# A nanobody against an LprI domain protein

The target is a lysozyme inhibitor LprI N-terminal domain-containing protein from Methyloceanibacter methanicus: MLIVAWLLSLSVLSANADPEDGPDRLEAANKVIKKKSEELRTRCLENPDIYLPSDAPDYLQGELYERFCWCYGVNSARMGMAELIRKGADGVKSVRTADRYAHAKCYQQAVELGKQQ

The starting binder is this nanobody: DVQLVESGGGLVNPGGSLRLSCAASGRTSSIFVMGWFRQAPGKEREFVVAIYNRGSTIDAVSLEGRFTISRDNAKNTVYLQINSLRPEDTAVYYCASIDLFYDGERVREDDIDYWGQGTLVTVSS

Predicted complex (target, then binder):
Amino acid sequence: MLIVAWLLSLSVLSANADPEDGPDRLEAANKVIKKKSEELRTRCLENPDIYLPSDAPDYLQGELYERFCWCYGVNSARMGMAELIRKGADGVKSVRTADRYAHAKCYQQAVELGKQQ
Amino acid sequence: DVQLVESGGGLVNPGGSLRLSCAASGRTSSIFVMGWFRQAPGKEREFVVAIYNRGSTIDAVSLEGRFTISRDNAKNTVYLQINSLRPEDTAVYYCASIDLFYDGERVREDDIDYWGQGTLVTVSS
């Protein structure tokens, strides 16, 4: 479903924009990124058992976990859209790689932030 | 760096039950998802069920809940309980693992980082 949703997002973007409407295409992409970010963030917030590795520190909960999910949602959505725009349907594996990178980056940042508090 | 070893396959009667095991060794702390695929004779390998390191599961819609995955963290082992066995469940069952974060409603072969060698389940007719 996540990959299918990304492919549907590409179809919507293509239908809503053409080369002569550059600013409208960017606005359409930004709307898709915002909606996808919210979807990813919500899923992250609702599913800590899916989003945390087995050795996650105990302090990764509450507000710190929420910050992790916000970081992940925004970064994964932006990077995934960039890959779909660059590669079209061939970008599906790159979207998955971007998703994994966003998760790893945001997780590490949350771990480090928790150590400083 | 992960090795997966399946066991528990064999010949069973229709309507029976079987429990398969998959023991993971090596860099097991990197494993995010473990699961099972199967390949019946003459067919493509298909996803059965998977489990996240913290216990949430991903089930294949077409299997009607007859397949249940569980895990034993102390042994780095996952189990596949197969109930109400049918002749069409005859297949080689493969353990599979994913090292990196994964969030999807189904697991594809291309997502898999490590495979076991497989264990044969034969349901007599």
């Amino acid at each position: 479903m996540l990959i299918v949703a990304w492919l549907l997002s590409l179809s919507v973007l293509s239908a809503n924009a053409d080369p002569e409407d550059g600013p409208d295409r960017l606005e359409a992409a930004n709307k898709v990124i915002k909606k996808k970010s919210e979807e990813l963030r919500t899923r992250c917030l609702e599913n800590p058992d899916i989003y945390l590795p087995s050795d996650a520190p105990d302090y990764l909960q509450g507000e710190l976990y929420e910050r992790f999910c916000w970081c992940y949602g925004v970064n994964s959505a932006r990077m995934g859209m960039a890959e779909l725009i660059r590669k079209g349907a061939d970008g599906v594996k790159s979207v998955r790689t971007a998703d994994r990178y966003a998760h790893a980056k945001c997780y590490q940042q949350a771990v480090e932030l928790g150590k400083q508090q | 760096d992960v090795q997966l070893v399946e066991s528990g396959g064999g010949l069973v009667n229709p309507g029976g039950s079987l429990r398969l095991s998959c023991a993971a060794s090596g860099r097991t702390s990197s494993i995010f998802v473990m699961g099972w695929f199967r390949q019946a004779p003459g067919k493509e390998r298909e996803f059965v069920v998977a489990i996240y390191n913290r216990g949430s599961t991903i089930d294949a819609v077409s299997l009607e809940g007859r397949f249940t995955i569980s895990r034993d963290n102390a042994k780095n082992t996952v189990y596949l309980q197969i109930n109400s066995l049918r002749p069409e469940d005859t297949a080689v069952y493969y353990c599979a693992s994913i090292d990196l974060f994964y969030d999807g409603e189904r697991v594809r072969e291309d997502d898999i980082d490590y495979w076991g060698q497989g264990t044969l389940v034969t349901v007599s007719s």

The site combines the target's helical residues R43, P48 to Y51, Y72, R96, D99, R100 and H103 with its loop residues N47, L52 to S54 and A56. Numbering is sequential along each chain, with no antibody scheme. Every structure and outcome here is computed, and none is measured. Edits are always to the binder, and each variant is compared with its parent, the best design so far.

## CDR3 and CDR2 near the target's R96, R100 and I50

True or false: I98→K would favor binding.

False; predicted binding falls sharply. The binder's I98, in CDR3, only grazes the target's R96 and R100, and the lysine variant has no reliable pose. A positive charge beside two arginines may be repelled, or the isoleucine may support its own loop. The edit is dropped.

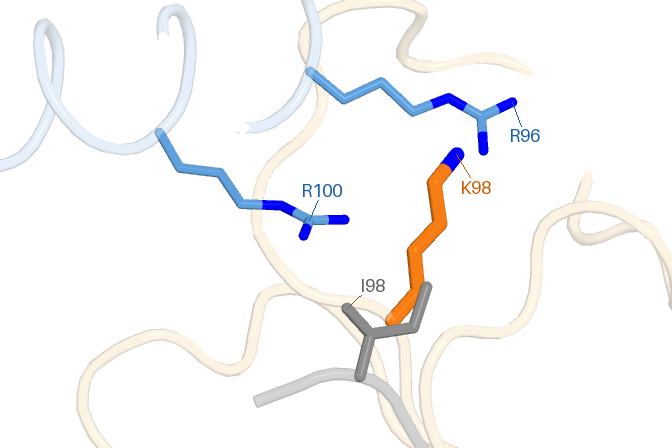
I98→K near the target's R96 and R100, with the old side chain gray, the new one orange and target residues blue. Throughout, dashed lines are the polar contacts of just the one model drawn; only those that persist from model to model count as bonds in the text.

If the parent acquires Y52→N and I98→Q, which way does binding move?

Far downward, as modelled. The binder's Y52, in CDR2, rests against the target's I50, and I98 lies at the edge of the site. Both edits trade nonpolar surface for a polar amide, but without a trustworthy pose or a separate test, neither can take the blame. Both are discarded.

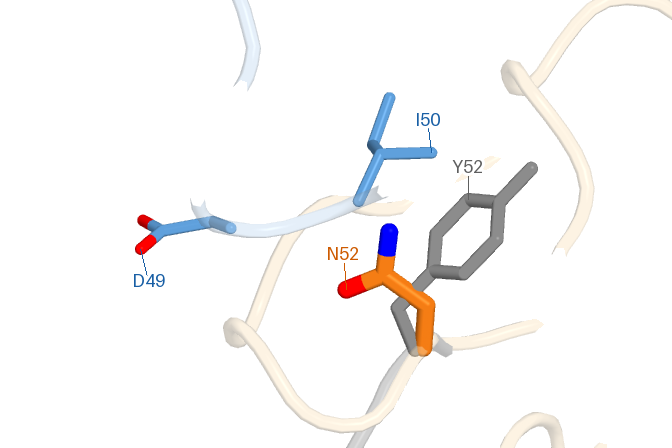
Y52→N by the target's D49 and I50, with the variant laid onto the parent's pose.

What would you expect E105→D with D111→V to do to binding strength?

They are expected to weaken it. In CDR3, E105 just brushes the target's M1, while D111 makes a salt bridge and a backbone hydrogen bond with the target's R96. Valine cannot pair with that charge, a plausible cause, though the edits come together and the new pose is uncertain. Neither is kept.

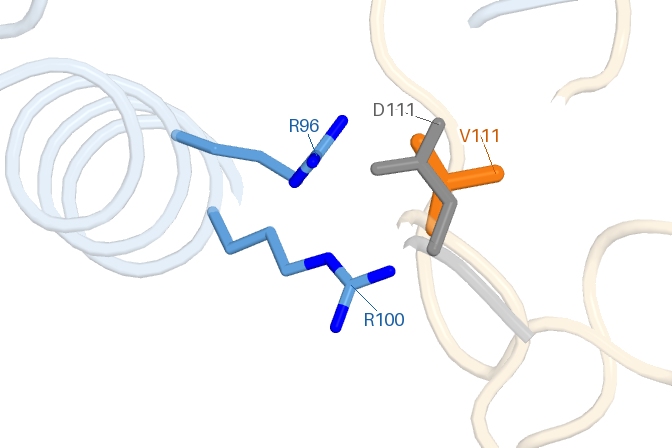
D111→V near the target's R96 and R100.

Does L100→P raise, lower or preserve binding?

It lowers predicted binding greatly. The binder's L100 lies against the target's R100, whose long side chain offers a surface for leucine. Proline shortens that reach and restricts the backbone, so it may distort CDR3, but no dependable pose shows how. Leucine stays.

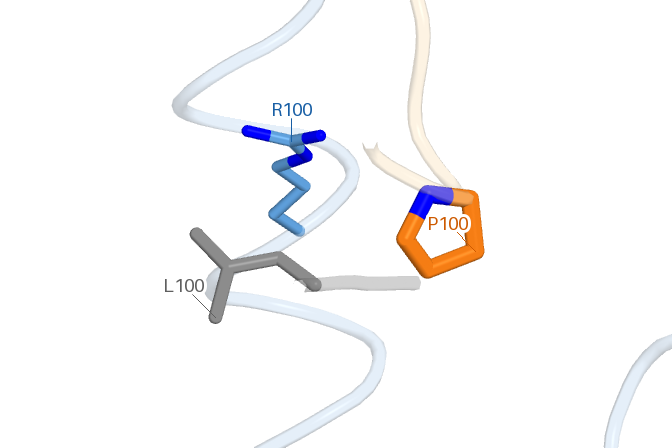
L100→P beside the target's R100, with the variant laid onto the parent's pose.

## Around the target's D49 to S54

What is the likely effect of N53→S?

A gain in predicted binding. The binder's N53, in CDR2, leans on the target's P53 and S54, whereas serine hydrogen-bonds to the backbone of S54. Next door, the binder's R54 gains a salt bridge with the target's D49 and contact with its S54. The smaller side chain seems to let CDR2 settle more snugly. This variant becomes the parent.

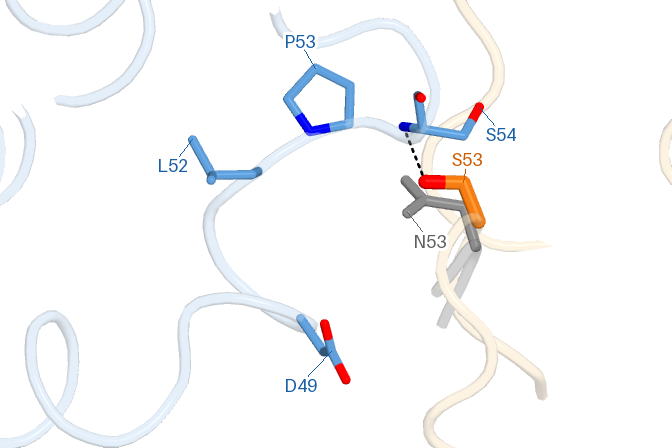
N53→S among the target's D49, L52, P53 and S54.

How does D103→P affect the thermodynamic favorability of binding?

It goes down in the prediction. The binder's D103, in CDR3, touches the target's R43, I50 and Y51, with a salt bridge to R43 and hydrogen bonds to Y51 and M1. Proline manages only a backbone hydrogen bond to R43 and contact with Y51. The binder's F32 also trades the target's H103 for I50, which the binder's F101 no longer touches. These combined shifts may explain the loss, and the edit is dropped.

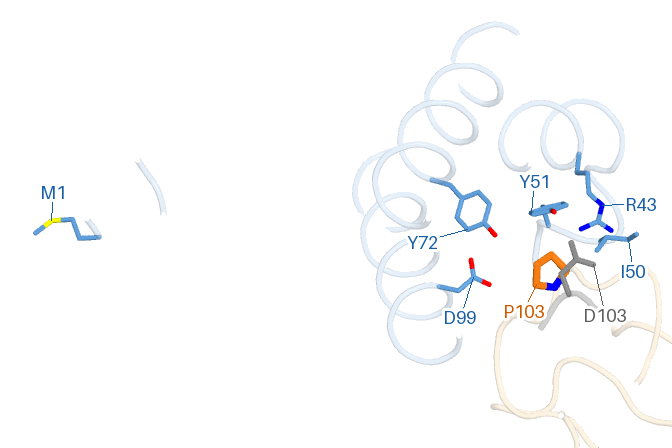
D103→P near the target's R43, I50 and Y51.

True or false: F32→W would favor binding.

True, as modelled. The binder's F32, in CDR1, sits against the target's P53 and H103. Tryptophan keeps both, reaches L52 and hydrogen-bonds to the backbone of I50, so a larger ring with an NH donor appears to suit this spot. The binder's D99 also gains a backbone hydrogen bond to the target's R100, and F101 swaps the target's I50 for its D99, while the binder's D103 loses a backbone bond to M1. W32 is carried forward.

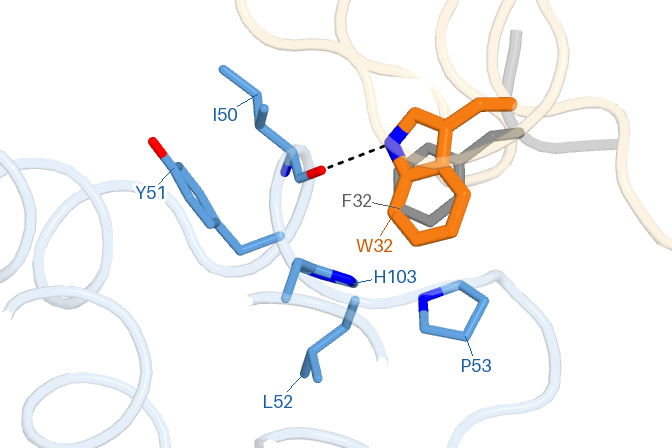
F32→W against the target's I50, L52, P53 and H103.

## Positions 103 and 108 and the edge of CDR1

Suppose the parent takes on D103→P and R108→Y: where does binding go?

Downward, the prediction says. Proline gives up the salt bridge to the target's R43 and lies against its Y51, Y72, R100 and H103. The binder's R108 has no lasting contact, while Y108 touches the target's R96. The links gained by the binder's D99 and F101 alongside W32 disappear, suggesting that CDR3 shifts. This variant alone cannot separate the edits, and both are dropped.

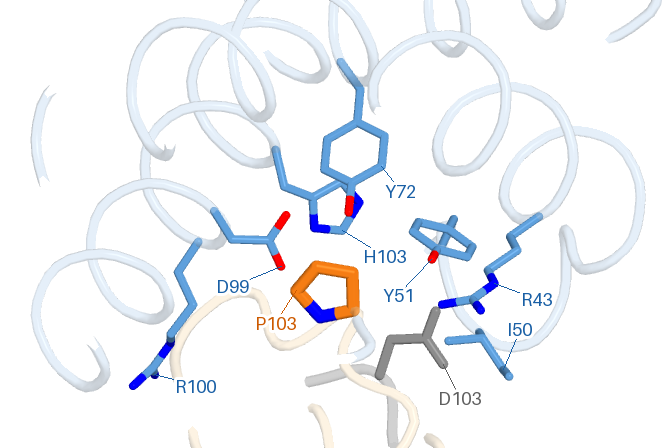
D103→P near the target's R43, Y51, Y72, R100 and H103.

What would you expect from D103→P alone in this parent?

No real change in computed binding. Proline again replaces the R43 salt bridge with a backbone hydrogen bond and stays against the target's Y51. The binder's F101 moves from the target's D99 to its R100, and D111 adds packing with R96. W32 may cushion an edit that was costly earlier, and the preceding loss now points to R108→Y, at least alongside proline. The parent stands.

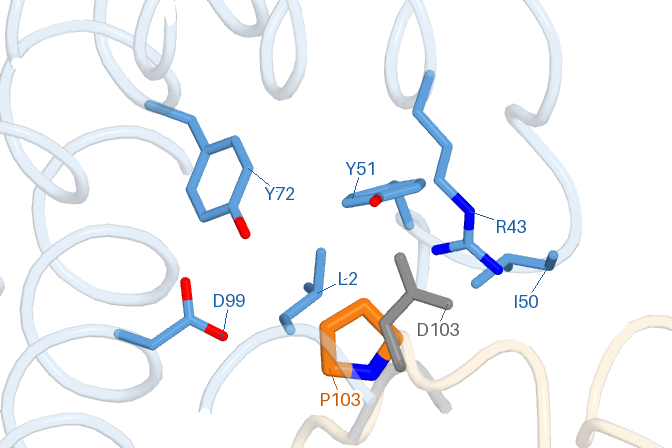
D103→P beside the target's R43, I50 and Y51.

Does S30→R raise, lower or preserve binding?

It preserves predicted binding. Neither serine nor arginine at this CDR1 position makes a stable contact with the target, so the new charge presumably has nothing to act on. The edit is not adopted.

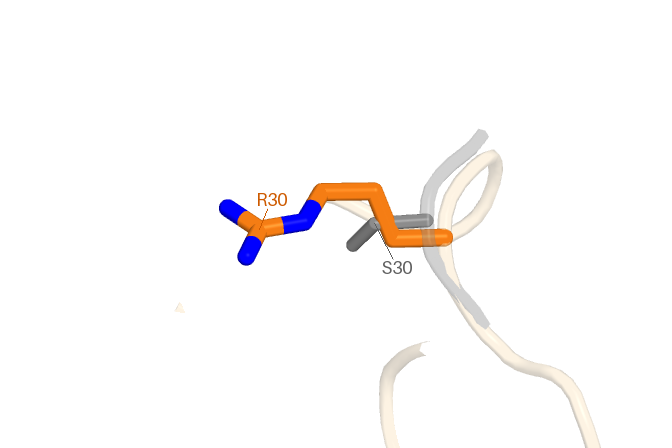
S30→R, with no target residue near enough to draw.

## CDR3 along the target's R43, R96 and R100

What is the likely effect of D103→Y together with E105→K?

Binding is predicted to strengthen. Y103 touches the target's R43, I50 and Y51 as aspartate does, but without the salt bridge or hydrogen bond. K105 lets go of the target's M1 and finds no other partner. A broad ring may cover this patch better than a small charged group, though the gain belongs to the pair. Both edits enter the parent.

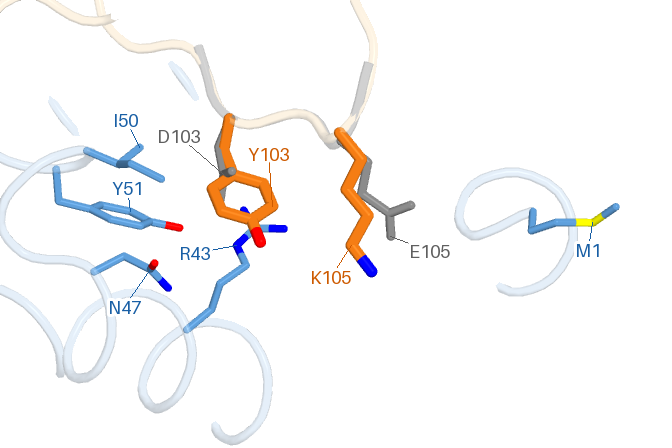
D103→Y and E105→K near the target's M1, R43, I50 and Y51.

How do K105→E and R108→Y affect the favorability of binding?

It is predicted to go down. Position 105 has no steady partner either way. Y108 again reaches the target's R96, and the binder's F101 loses the target's D99. R108→Y now features in two losses, making it the likelier culprit despite its added contact, though it is never tested alone. Neither edit is kept.

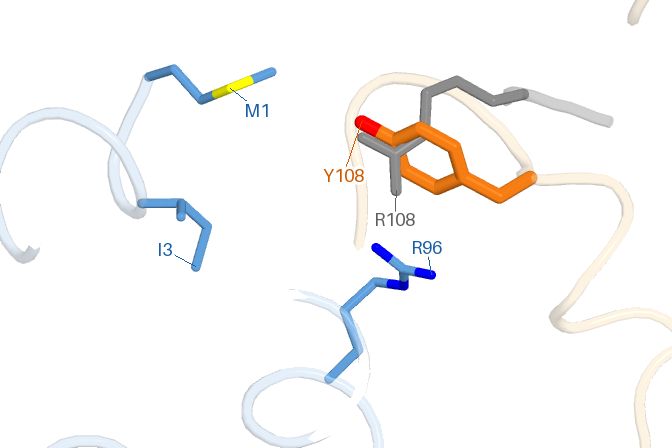
R108→Y near the target's M1, I3 and R96.

True or false: L100→R with K105→E would favor binding.

False; predicted binding is essentially unaffected. The binder's new R100 lies against the target's R100 as leucine does, now with like charges close together, and E105 remains free. The binder's F101 moves from the target's D99 to its R100, while the binder's D113 loses a salt bridge to that arginine. These changes may offset one another, and the parent is retained.

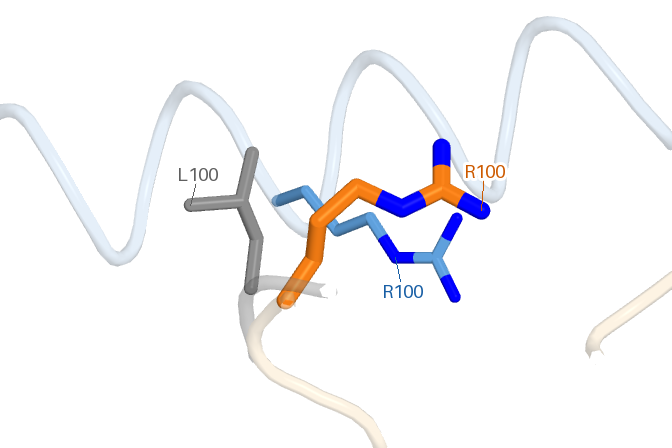
L100→R next to the target's R100.

If the parent acquires only L100→R, which way does binding move?

Probably nowhere; the prediction stays flat. The two arginines again lie together, and their packing may make up for the repulsion. The binder's F101 gains the target's R100 but loses its Y72 and D99, and W32 loses the target's Y51. The similar outcome with either K105 or E105 suggests that position 105 matters little, which makes Y103 the likelier source of the earlier gain. Leucine remains.

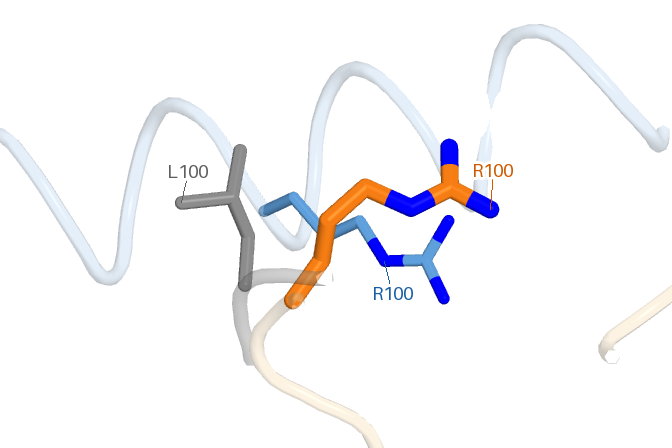
L100→R alone, beside the target's R100.

## The rings near the target's I50 and Y51

What would you expect Y103→P to do to binding strength?

It is expected to weaken it. Proline keeps the target's Y51 and makes a backbone hydrogen bond to R43, but gives up tyrosine's packing on R43 and I50. The binder's F101 gains contact with the target's R100, while D113 loses its salt bridge there. The smaller ring seems to cover too little of the patch, and Y103 stays.

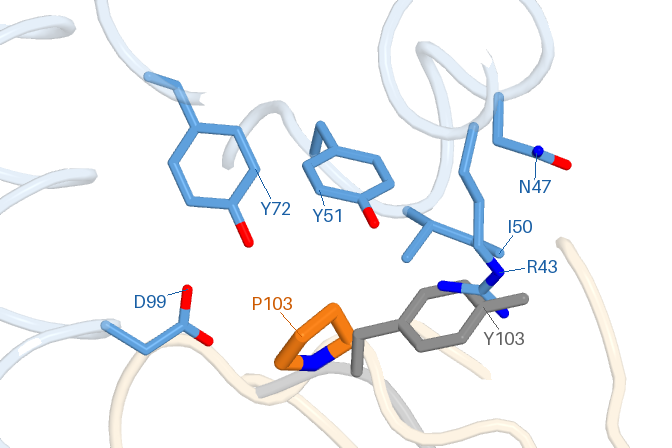
Y103→P near the target's R43, I50 and Y51.

Does W32→Y raise, lower or preserve binding?

It lowers it, according to the prediction. Tyrosine hydrogen-bonds to the backbone of the target's I50 and Y51 and keeps P53 and H103, but loses tryptophan's packing on Y51 and L52. The binder's F101 also loses the target's D99. An extra hydrogen bond apparently cannot replace the wider ring, so W32 is kept.

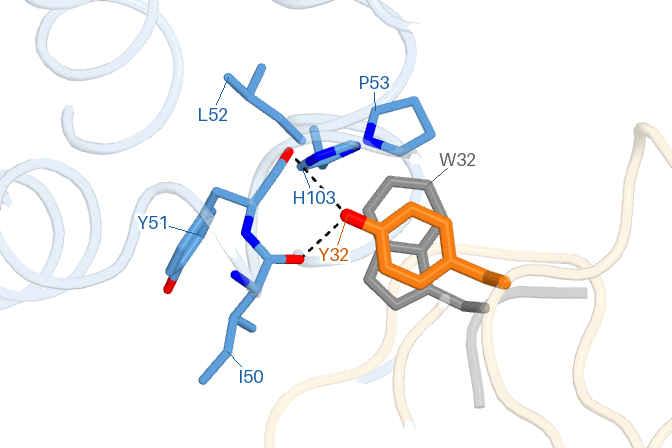
W32→Y among the target's I50, Y51, L52, P53 and H103.

## What the target wants

The best design carries F32→W, N53→S, D103→Y and E105→K, and is predicted to bind far better than the start, with a confidently modelled interface: DVQLVESGGGLVNPGGSLRLSCAASGRTSSIWVMGWFRQAPGKEREFVVAIYSRGSTIDAVSLEGRFTISRDNAKNTVYLQINSLRPEDTAVYYCASIDLFYYGKRVREDDIDYWGQGTLVTVSS

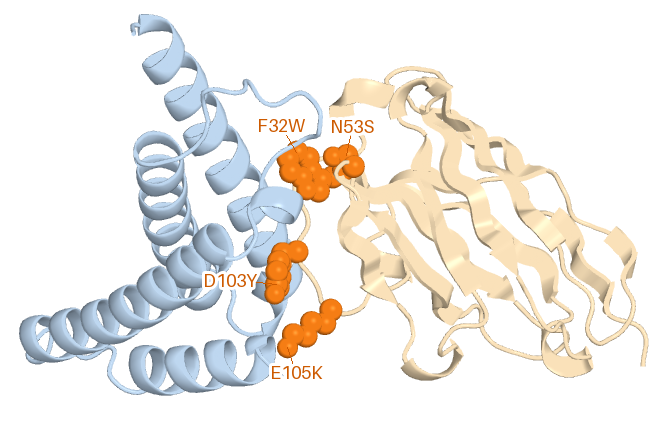
The final complex, with the target pale blue, the binder pale orange and side chains that differ from the start as orange spheres.

The predictions favor broad aromatic coverage of the target's I50 to P53 and their surroundings. Tryptophan does better than phenylalanine or tyrosine at binder position 32, and tyrosine looks best of those tried at 103. The binder's Y52 rests on I50, and its F101, never varied, spans the target's Y51, Y72, D99 and H103. In CDR2, a small serine at 53 is favored, alongside R54 pairing with the target's D49.

The target's R96 and R100 are met by salt bridges from the binder's D111 and D113 and by packing from its Y102 and L100. Position 100 accepts a long side chain, leucine or arginine, while positions 30 and 105 appear tolerant.

The predictions argue most strongly against lysine at 98 and proline at 100. Proline at 103 is neutral at best. Y52→N, I98→Q, D111→V and R108→Y also call for caution, although each appears only in combinations predicted to weaken binding.